A minibinder against Dentiscutata erythropus protein 6732_t:CDS:1

The target, 6732_t:CDS:1 or possibly one domain of it: MPSTISTICYITDHQENAINNDLSIVKAAGITCLRTNDVNLNVLLIAFYSNNQQNMVSFSTEDVLLVTGKFHFIEEQDDDGNSYPILKITLTDAVPLNIDPVNLPKFPLLINMTAVALENAEINQTDIVILIETKDYMDQDNVVQTFRSYHLTNAQHLTRISTTVKRGSVMFISGELIMVDETFIIHLRTSTDKSNTVEKAESYSKSKNRPKVTDLAKNTLNQETSNASTFQGY

The starting binder, 83 residues long: MREIFAKMSSKERQAFRQFMFAVRRIIRRGRGDDETLKRRAKKAFRIFARRNGFKNPDALEEFFEEFLKEALKKRKDERARER

Co-folded model of the target and the binder:
């Protein structure tokens, strides 16, 4: 399962380039207001559009969007050499909201991912910390991201699971990305421990060089689901 | 300008640096004339100011206006070199 994120952002720049007669790519810049601190986060959005298929709703500069997609962090430097995180999202969904941009809400960075524990869970008096790693194919590249994740020890359902987490445990997690001291950490909301061998391989998809429109893949899957009631299963 | 930073907490300085970087991105990457880019940057400033509650907003706004002028000048110089 690829790492996915959902959040609300204000669009500050929008550029569309045709790849060919039937396919175009949108690159858009935006900002978010993080819920857990008083920091704006810069966002880079990538969307694919096809003239031959149903697409995500189009959007423009100055829109406020609820966005969902695959994500990873990149860095950009200012003129003084300081590095700043950029949240890069390859969009699967975008929903324009009827919100004046100056009222952009503080909204969480909500994530879902399959991750591997890099160490046994660290059990402290007040919290439990799990260092995790994700591997996803994005931007024609294998992207590896490491996060610290945590939850309060008194979150009994999570604690029951987390105390069994060992180095190499494969986990399905959801939670909120928050920024602490210029580092992003995950506040866990749900966690499921999975078998730790075969399940890791599934998250490493063969889908490389996929500039294809995500809606095209969804439409194809829907058709095959309708036809999959037969043994031909296409 | 040092006076503004000296009165900020560490977290406020971090938030302000992140915001100024966002403004530089709006100006550098944006399409349109200077007036359009100014409007977008000022809108981003209002989002920032509304969410962060700084104690001295007038001084911060004055600094922002000066910064915006410099960012637009740098953009103009960069685009002239590209031609």
């Amino acid at each position: 399962m690829p790492s996915t994120i959902s959040t609300i952002c204000y669009i500050t720049d929008h550029q569309e380039n045709a790849i060919n007669n039937d396919l175009s790519i949108v690159k858009a810049a935006g900002i978010t207001c993080l819920r857990t601190n008083d920091v704006n986060l810069n966002v880079l959005l990538i969307a694919f559009y096809s003239n031959n298929q149903q697409n995500m709703v189009s959007f423009s500069t100055e829109d406020v969007l609820l966005v969902t997609g695959k994500f990873h962090f990149i860095e950009e430097q200012d003129d003084d050499g300081n590095s700043y995180p950029i949240l890069k999202i390859t969009l699967t969904d975008a929903v324009p909201l009827n919100i004046d941009p100056v009222n952009l809400p503080k909204f969480p960075l909500l994530i879902n991912m399959t991750a591997v524990a890099l160490e046994n869970a660290e059990i402290n008096q007040t919290d439990i910390v799990i260092l995790i790693e994700t591997k996803d194919y994005m931007d024609q590249d294998n992207v590896v991201q490491t996060f610290r994740s945590y939850h309060l020890t008194n979150a009994q359902h999570l604690t029951r699971i987390s105390t069994t987490v060992k180095r190499g445990s494969v986990m399905f997690i959801s939670g909120e990305l928050i920024m602490v001291d210029e580092t992003f950490i995950i506040h866990l909301r749900t966690s499921t421990d999975k078998s730790n061998t075969v399940e890791k391989a599934e998250s490493y998809s063969k889908s490389k060089n996929r500039p294809k429109v995500t809606d095209l893949a969804k439409n194809t899957l829907n058709q095959e689901t309708s036809n999959a009631s037969t043994f031909q299963g296409y | 300008m040092r006076e503004i930073f000296a009165k900020m907490s560490s977290k406020e300085r971090q938030a302000f640096r992140q915001f100024m970087f966002a403004v530089r991105r709006i100006i550098r990457r944006g399409r349109g004339d200077d007036e359009t880019l100014k409007r977008r940057a000022k809108k981003a400033f209002r989002i920032f100011a509304r969410r962060n509650g700084f104690k001295n907003p007038d001084a911060l706004e004055e600094f922002f206006e000066e910064f915006l002028k410099e960012a637009l000048k740098k953009r103009k110089d960069e685009r002239a070199r590209e031609r």

The binder meets the target mainly through its second and third helices. Helix 2 lies across strands bearing target Val39, Tyr84 and the acidic Glu76 and Asp78. Helix 3 faces target Tyr10, Glu62 and the loop from Pro101 to Lys106. All structures and changes in binding described here are computed, not measured. Each step mutates the incumbent, the best design so far.

1. Binder Arg51 goes to Ile and Asn52 to Thr. The arginine hydrogen-bonds to the backbone of target Asn103 and Leu104, and the asparagine rests on target Asp38. Against the starting design, predicted binding is far stronger, and the pair is carried forward. Ile51 gives up those bonds to nestle among target Cys33, Asp38, Val39 and Lys106, while Thr52 only grazes Asp38. Nonpolar packing plausibly drives the gain, though neither mutation is tested alone.

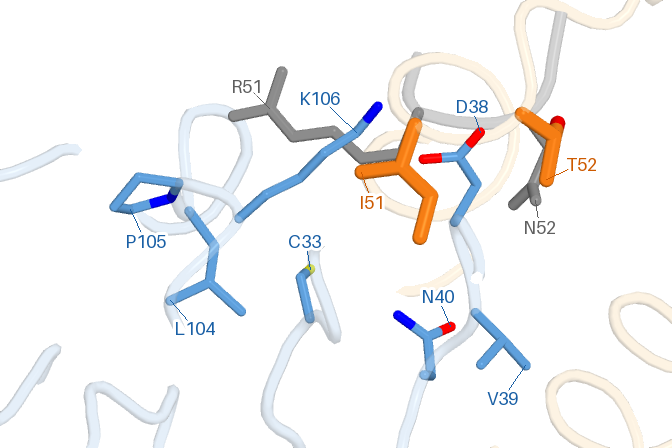
Arg51 to Ile and Asn52 to Thr, with old side chains gray, new ones orange, and target residues, including Cys33, Asp38 and Val39, blue. Throughout, dashed lines are the polar contacts of just the one model drawn; only those that persist from model to model count as bonds in the text.

2. Gln18 to Ser accompanies Ile51 to Arg. Both old residues touch target Val39, the isoleucine as part of its newly formed cluster. Predicted binding goes down sharply, and the incumbent stays. Ser18 bonds to the backbone of target Asn40, and Arg51 returns to the target loop. Losing the isoleucine's packing is a likely cost, but the serine may contribute.

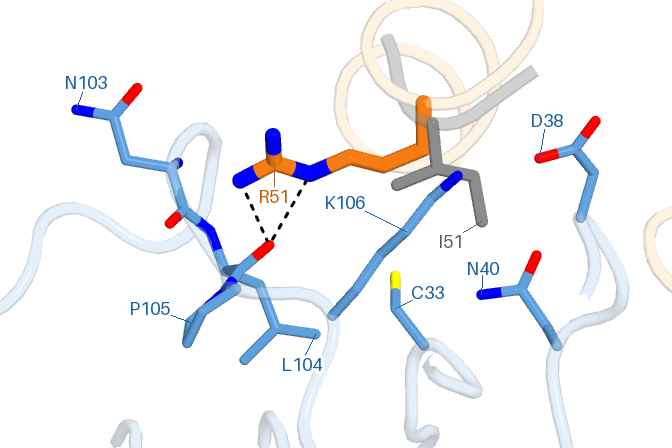
Ile51 to Arg, with target Cys33, Asn103, Leu104 and Lys106.

3. Ala15 to Val, Arg17 to Val and Arg31 to Leu alter residues that respectively touch target Val39, brush target Tyr84 and Glu182, and meet target Gln15. Modelled affinity stands far below the incumbent's. The variant cannot be placed reliably on the target, so no contacts explain the loss.

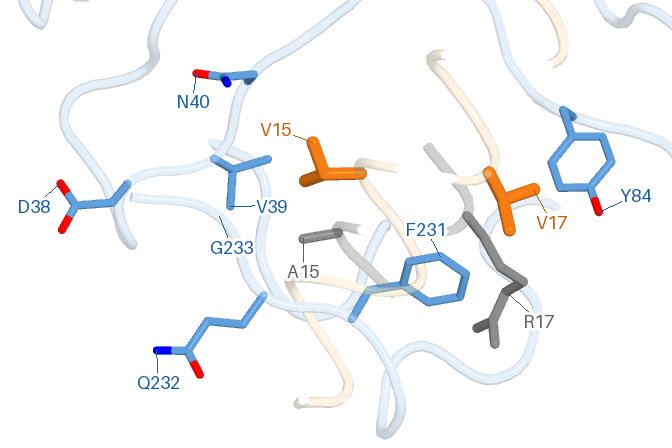
Ala15 to Val and Arg17 to Val, with target Val39 and Tyr84.

4. Ala15 to Leu enlarges a small side chain lying against target Val39. By the model's reckoning, the variant is a weaker binder than the incumbent. Leu15 touches the same valine and finds no further partner, which suggests that bulk is unhelpful where the helix approaches so closely.

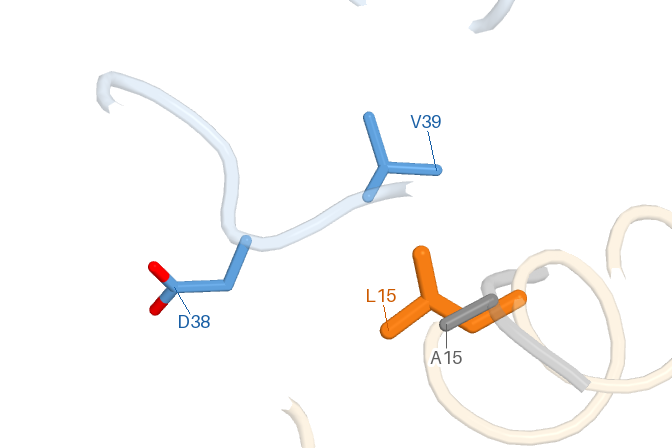
Ala15 to Leu, with target Asp38 and Val39.

5. Gln14 to Phe replaces a residue that only skims target Met179, Asp181 and Glu182. In this binder, the mutation boosts predicted binding, and it joins the incumbent. The ring settles against target Val39, Pro85, Met179 and Glu182. It probably covers a largely nonpolar patch that glutamine leaves exposed.

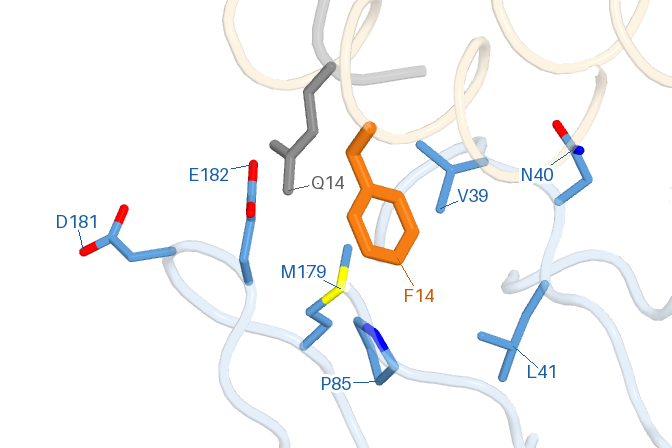
Gln14 to Phe, with target Val39, Pro85, Met179 and Glu182.

6. Arg29 to Gln alters a hydrogen-bond partner of target Gln15. Against the incumbent, computed binding is about equivalent, and the mutation is not kept. Gln29 lacks that bond and just reaches target Asp13, so the bond appears to be worth little.

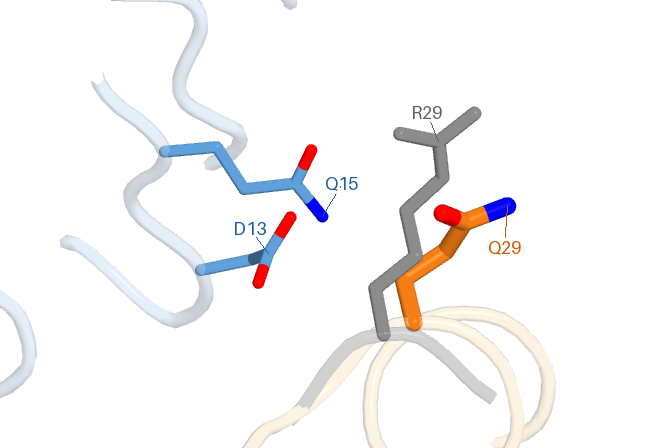
Arg29 to Gln, with target Asp13 and Gln15.

7. Phe14 to Lys puts a charge in place of the ring on target Val39, Pro85, Met179 and Glu182. Predicted binding goes down, and phenylalanine stays. Lys14 forms a salt bridge with target Asp181 but leaves the patch. An ion pair competing with water seems a poor trade for nonpolar burial.

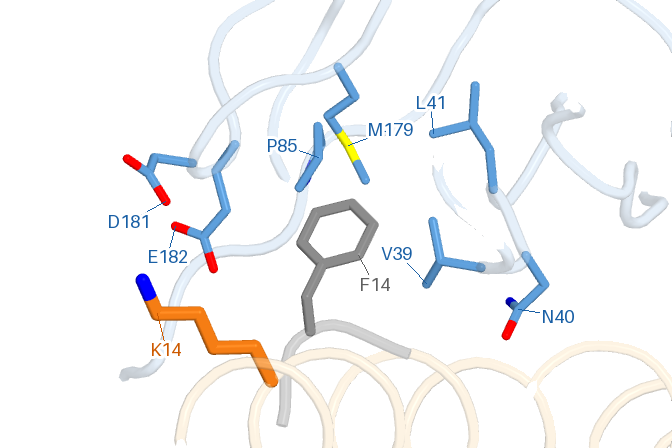
Phe14 to Lys, with target Pro85, Met179 and Asp181.

8. Arg40 to Leu changes a residue that touches target Thr12 and Thr61 and pairs with target Glu62. Modelled affinity stands roughly level with that of the incumbent, which is retained. Leu40 lies against Thr61 and Glu62 without a salt bridge. Either that bridge adds little or the packing compensates.

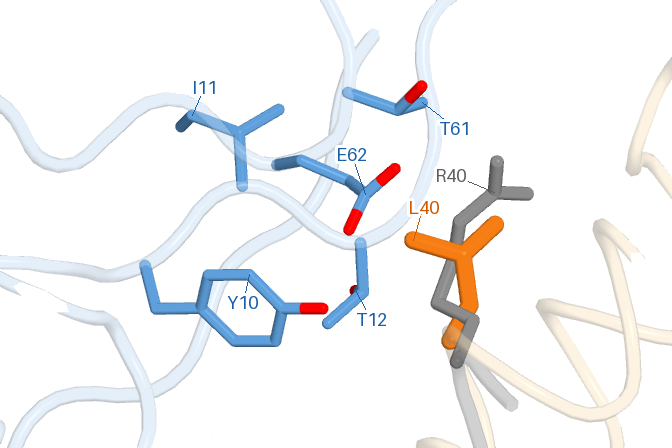
Arg40 to Leu, with target Thr12, Thr61 and Glu62.

9. Ser10 to Asn, Arg17 to Gly and Gln18 to Glu come together. Ser10 grazes target Glu182, Arg17 pairs with target Asp78 and Glu182, and Gln18 hydrogen-bonds to target Asn42 and the backbone of target Pro85. By the model's reckoning, the variant binds far more weakly than the incumbent. No dependable bound arrangement emerges. Removing a positive charge and adding a negative one near an acidic surface could be responsible, but no contacts confirm this.

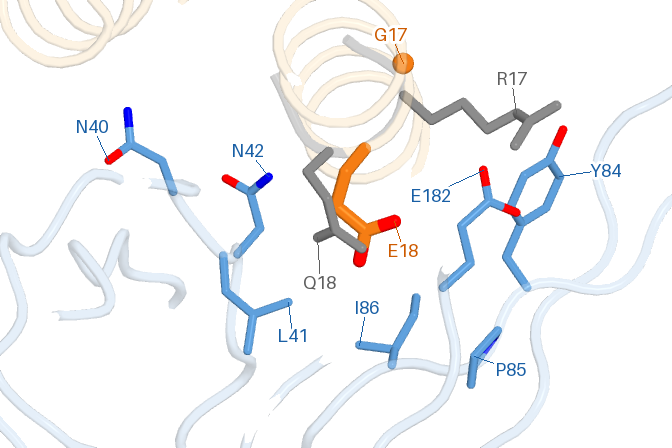
Gln18 to Glu and Arg17 to Gly, with target Asn42, Pro85 and Glu182.

10. Ile47 to Lys changes a helix 3 residue seated among target Tyr10, Pro101 and Leu104. The mutation greatly reduces predicted binding and is dropped. Lys47 finds no lasting partner, and the binder shifts on the target. This hydrophobic site probably cannot repay the cost of stripping water from a charge.

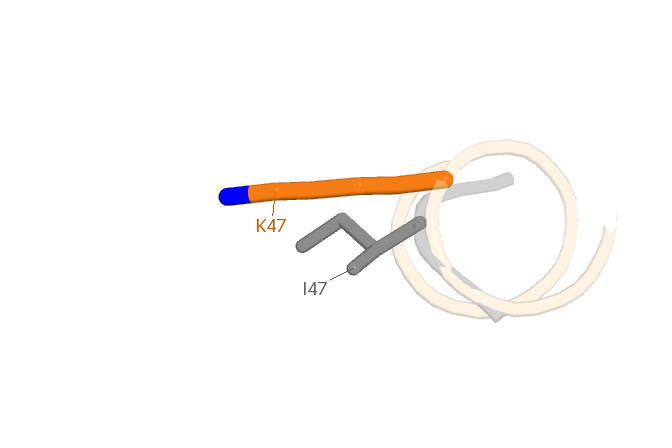
Ile47 to Lys, with the old binder laid onto the new pose and no target residue near enough to draw.

11. Gln18 to Ile and Phe19 to Val replace, respectively, the hydrogen-bond partner of target Asn42 and Pro85 and a ring that skims target Asn40. Against the incumbent, predicted binding is far weaker. Ile18 merely rests on Asn40, and Val19 remains peripheral. The lost glutamine bonds are the likelier cause, although two β-branched residues may also strain the helix.

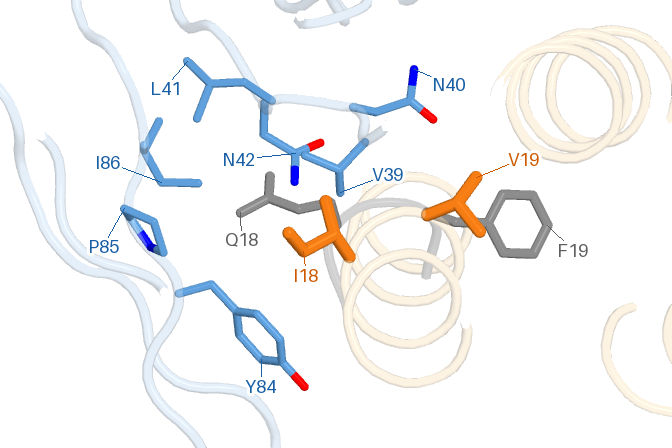
Gln18 to Ile and Phe19 to Val, with target Asn40, Asn42 and Pro85.

12. This step combines Lys11 to Leu, Arg25 to Lys and Phe48 to Val. Lys11 contacts target Asp38 and Val39, Arg25 contacts target Asp13, Ala29 and Leu44, and each forms a salt bridge with its aspartate. Phe48 touches target Asn40. Predicted binding goes up, and all three enter the incumbent. Leu11 keeps the Val39 contact, Lys25 pairs with target Glu76 instead, and Val48 reaches target Ile31 as well as Asn40. A closer nonpolar fit and the relocated bridge may both help, but their shares cannot be separated.

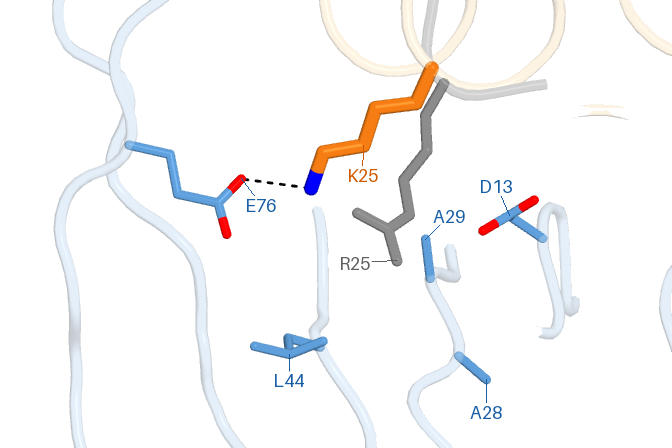
Arg25 to Lys, with target Asp13, Ala29, Leu44 and Glu76.

13. Arg17 to Gly, Phe21 to His and Gly53 to Pro follow. Arg17 now only brushes target Tyr84, Phe21 spreads over target Glu76, Gln77, Asp78, Tyr84 and Ile86, and Gly53 has no regular partner. Modelled affinity stands about level with that of the incumbent, which remains. His21 keeps Tyr84 and hydrogen-bonds to Glu76, while Gly17 and Pro53 make only glancing contact. Binder Thr52 gains bonds to target Asp38 and Asn40, so new polar contacts may offset lost packing.

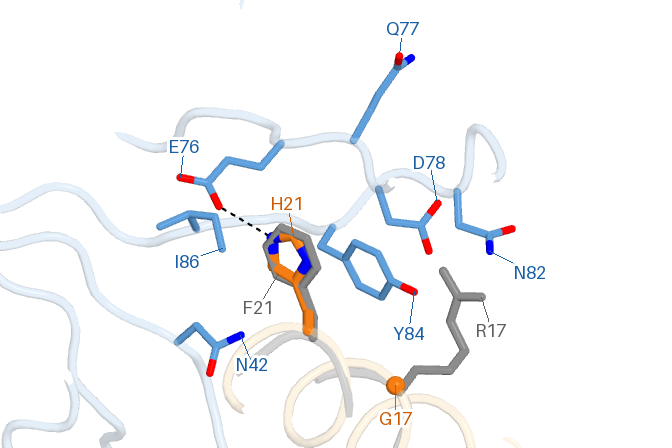
Phe21 to His and Arg17 to Gly, with target Glu76, Asp78 and Tyr84.

14. Leu11 to Phe and Phe21 to Ile change the residue on target Val39 and the ring spanning target Glu76 and Tyr84. By the model's reckoning, the variant is a much weaker binder than the incumbent. Its placement is too uncertain to yield contacts. Position 21 may need a flat ring, or position 11 may lack room for one.

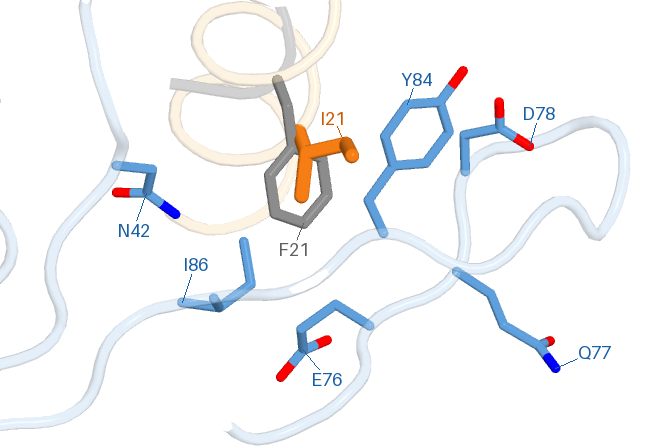
Phe21 to Ile, with target Glu76, Tyr84 and Ile86.

15. Ala15 to Asn alters a residue that touches target Val39 and bonds through its backbone to target Asn40. The mutation reduces predicted binding, and alanine stays. Asn15 nevertheless adds hydrogen bonds to the backbone of target Asp38 and Asn40, while binder Gln18 loses target Leu41 and binder Ile51 loses Val39. Together with step 4, this suggests that small size matters more here than extra bonds.

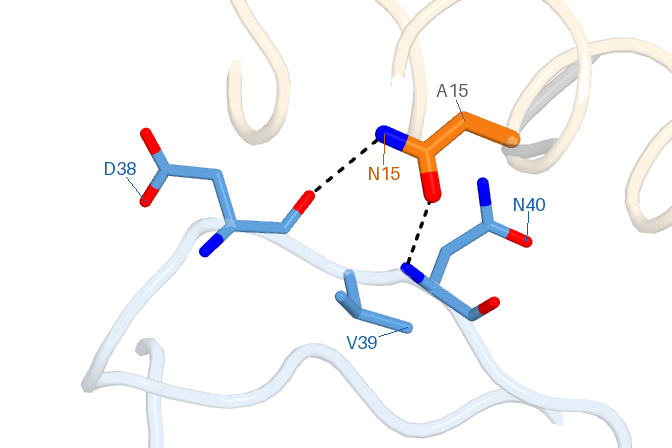
Ala15 to Asn, with target Asp38, Val39 and Asn40.

16. Leu11 to Asn, Phe21 to His and Arg29 to Thr affect, in turn, the contact with target Val39, the ring on target Tyr84, and a current salt bridge to target Asp13. Against the incumbent, computed binding is far weaker. The binder moves: Asn11 bonds to the backbone of target Asn40, His21 scarcely reaches Asp13, and Thr29 is disengaged. Since His21 and a different change at position 29 are tolerated earlier, suspicion falls on Asn11 or on the combination.

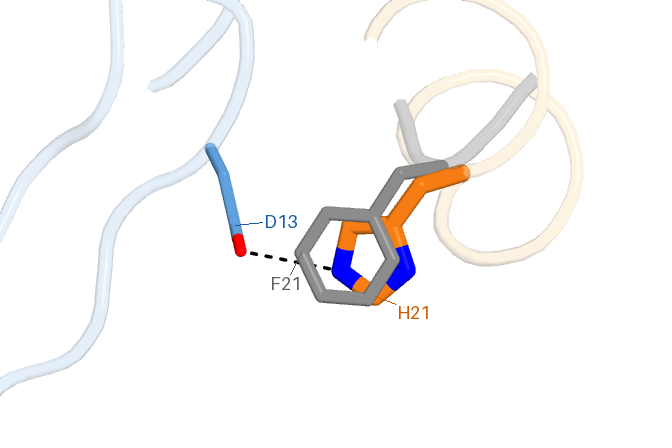
Phe21 to His, with target Asp13 and the old binder laid onto the new pose.

17. Gln18 to Trp, Ile26 to Leu and Arg29 to Gln change the respective partners of target Asn42, Thr12 and Asp13. Predicted binding falls far below the incumbent's. Trp18 touches target Leu41, Tyr84, Pro85, Met179 and Phe184 and still bonds to Pro85, but lacks glutamine's side-chain bonds to Asn42. Leu26 moves to Asp13, and Gln29 loses the salt bridge. Broader contact apparently fails to make up for these losses.

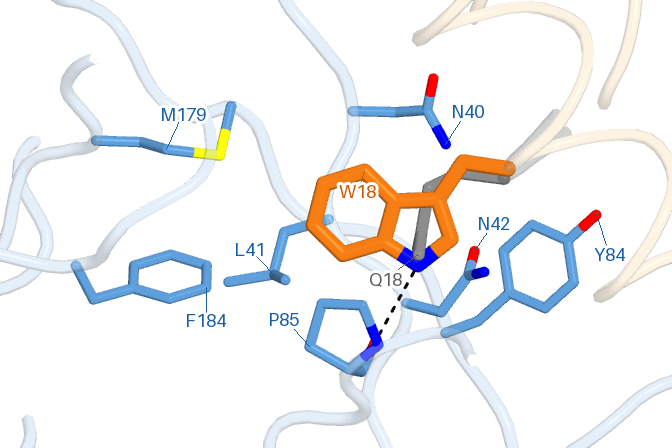
Gln18 to Trp, with target Asn42, Pro85, Met179 and Phe184.

18. Gln18 to Asn, Phe21 to Leu and Ile26 to His alter the amide bonded to target Asn42 and Pro85, the ring on target Tyr84, and the contact with target Thr12. Modelled affinity stands far below the incumbent's. No trustworthy complex is obtained, so a shortened amide and a missing ring are only possible explanations.

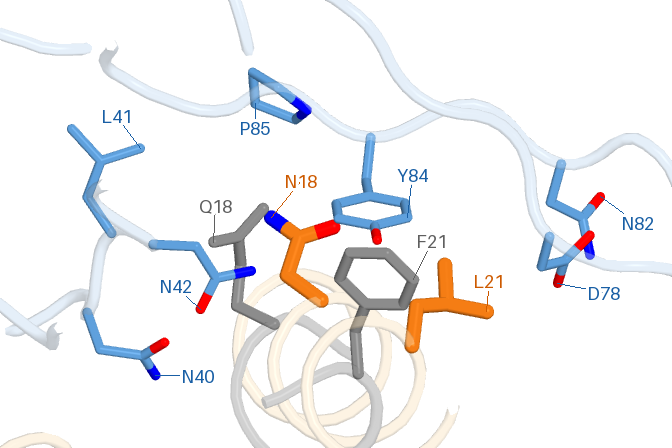
Phe21 to Leu and Gln18 to Asn, with target Asn42, Tyr84 and Pro85.

The best design is the incumbent from step 12, carrying Lys11 to Leu, Gln14 to Phe, Arg25 to Lys, Phe48 to Val, Arg51 to Ile and Asn52 to Thr. Its interface is modelled with confidence, and it is predicted to bind far better than the start.

Its sequence: MREIFAKMSSLERFAFRQFMFAVRKIIRRGRGDDETLKRRAKKAFRIVARITGFKNPDALEEFFEEFLKEALKKRKDERARER

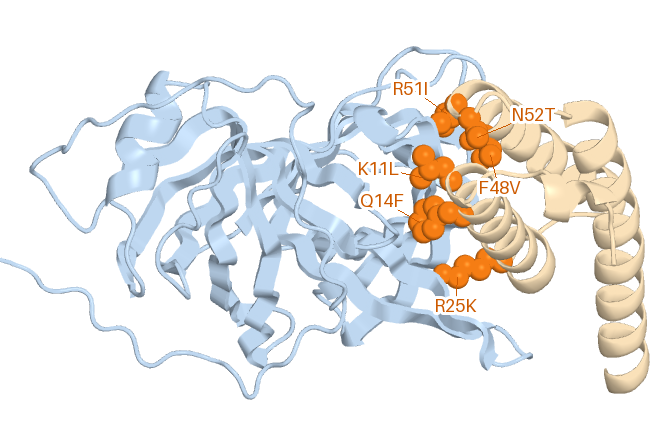
The final complex, with the target pale blue, the binder pale orange, and side chains that differ from the start as orange spheres.

The predictions favor nonpolar side chains around target Val39 and the neighboring patches. Single mutations give the clearest evidence, supporting binder Phe14 against target Pro85 and Met179, binder Ile47 against target Tyr10, Pro101 and Leu104, and a small Ala15. Binder Leu11, Val48 and Ile51 fit the same pattern, though each arrives with other mutations.

The favored designs also keep binder Gln18, which bonds to target Asn42 and Pro85, and a ring at position 21 against target Tyr84. Every variant lacking either is predicted to bind far worse, though always with other changes present. Basic binder residues complement target Glu62 and Glu76, yet the arginines at positions 29 and 40 can each be replaced with little effect. The changes to avoid, by these predictions, are lysine at binder positions 14 and 47, larger side chains at 15, and loss of the glutamine at 18, even when the replacement offers new contacts.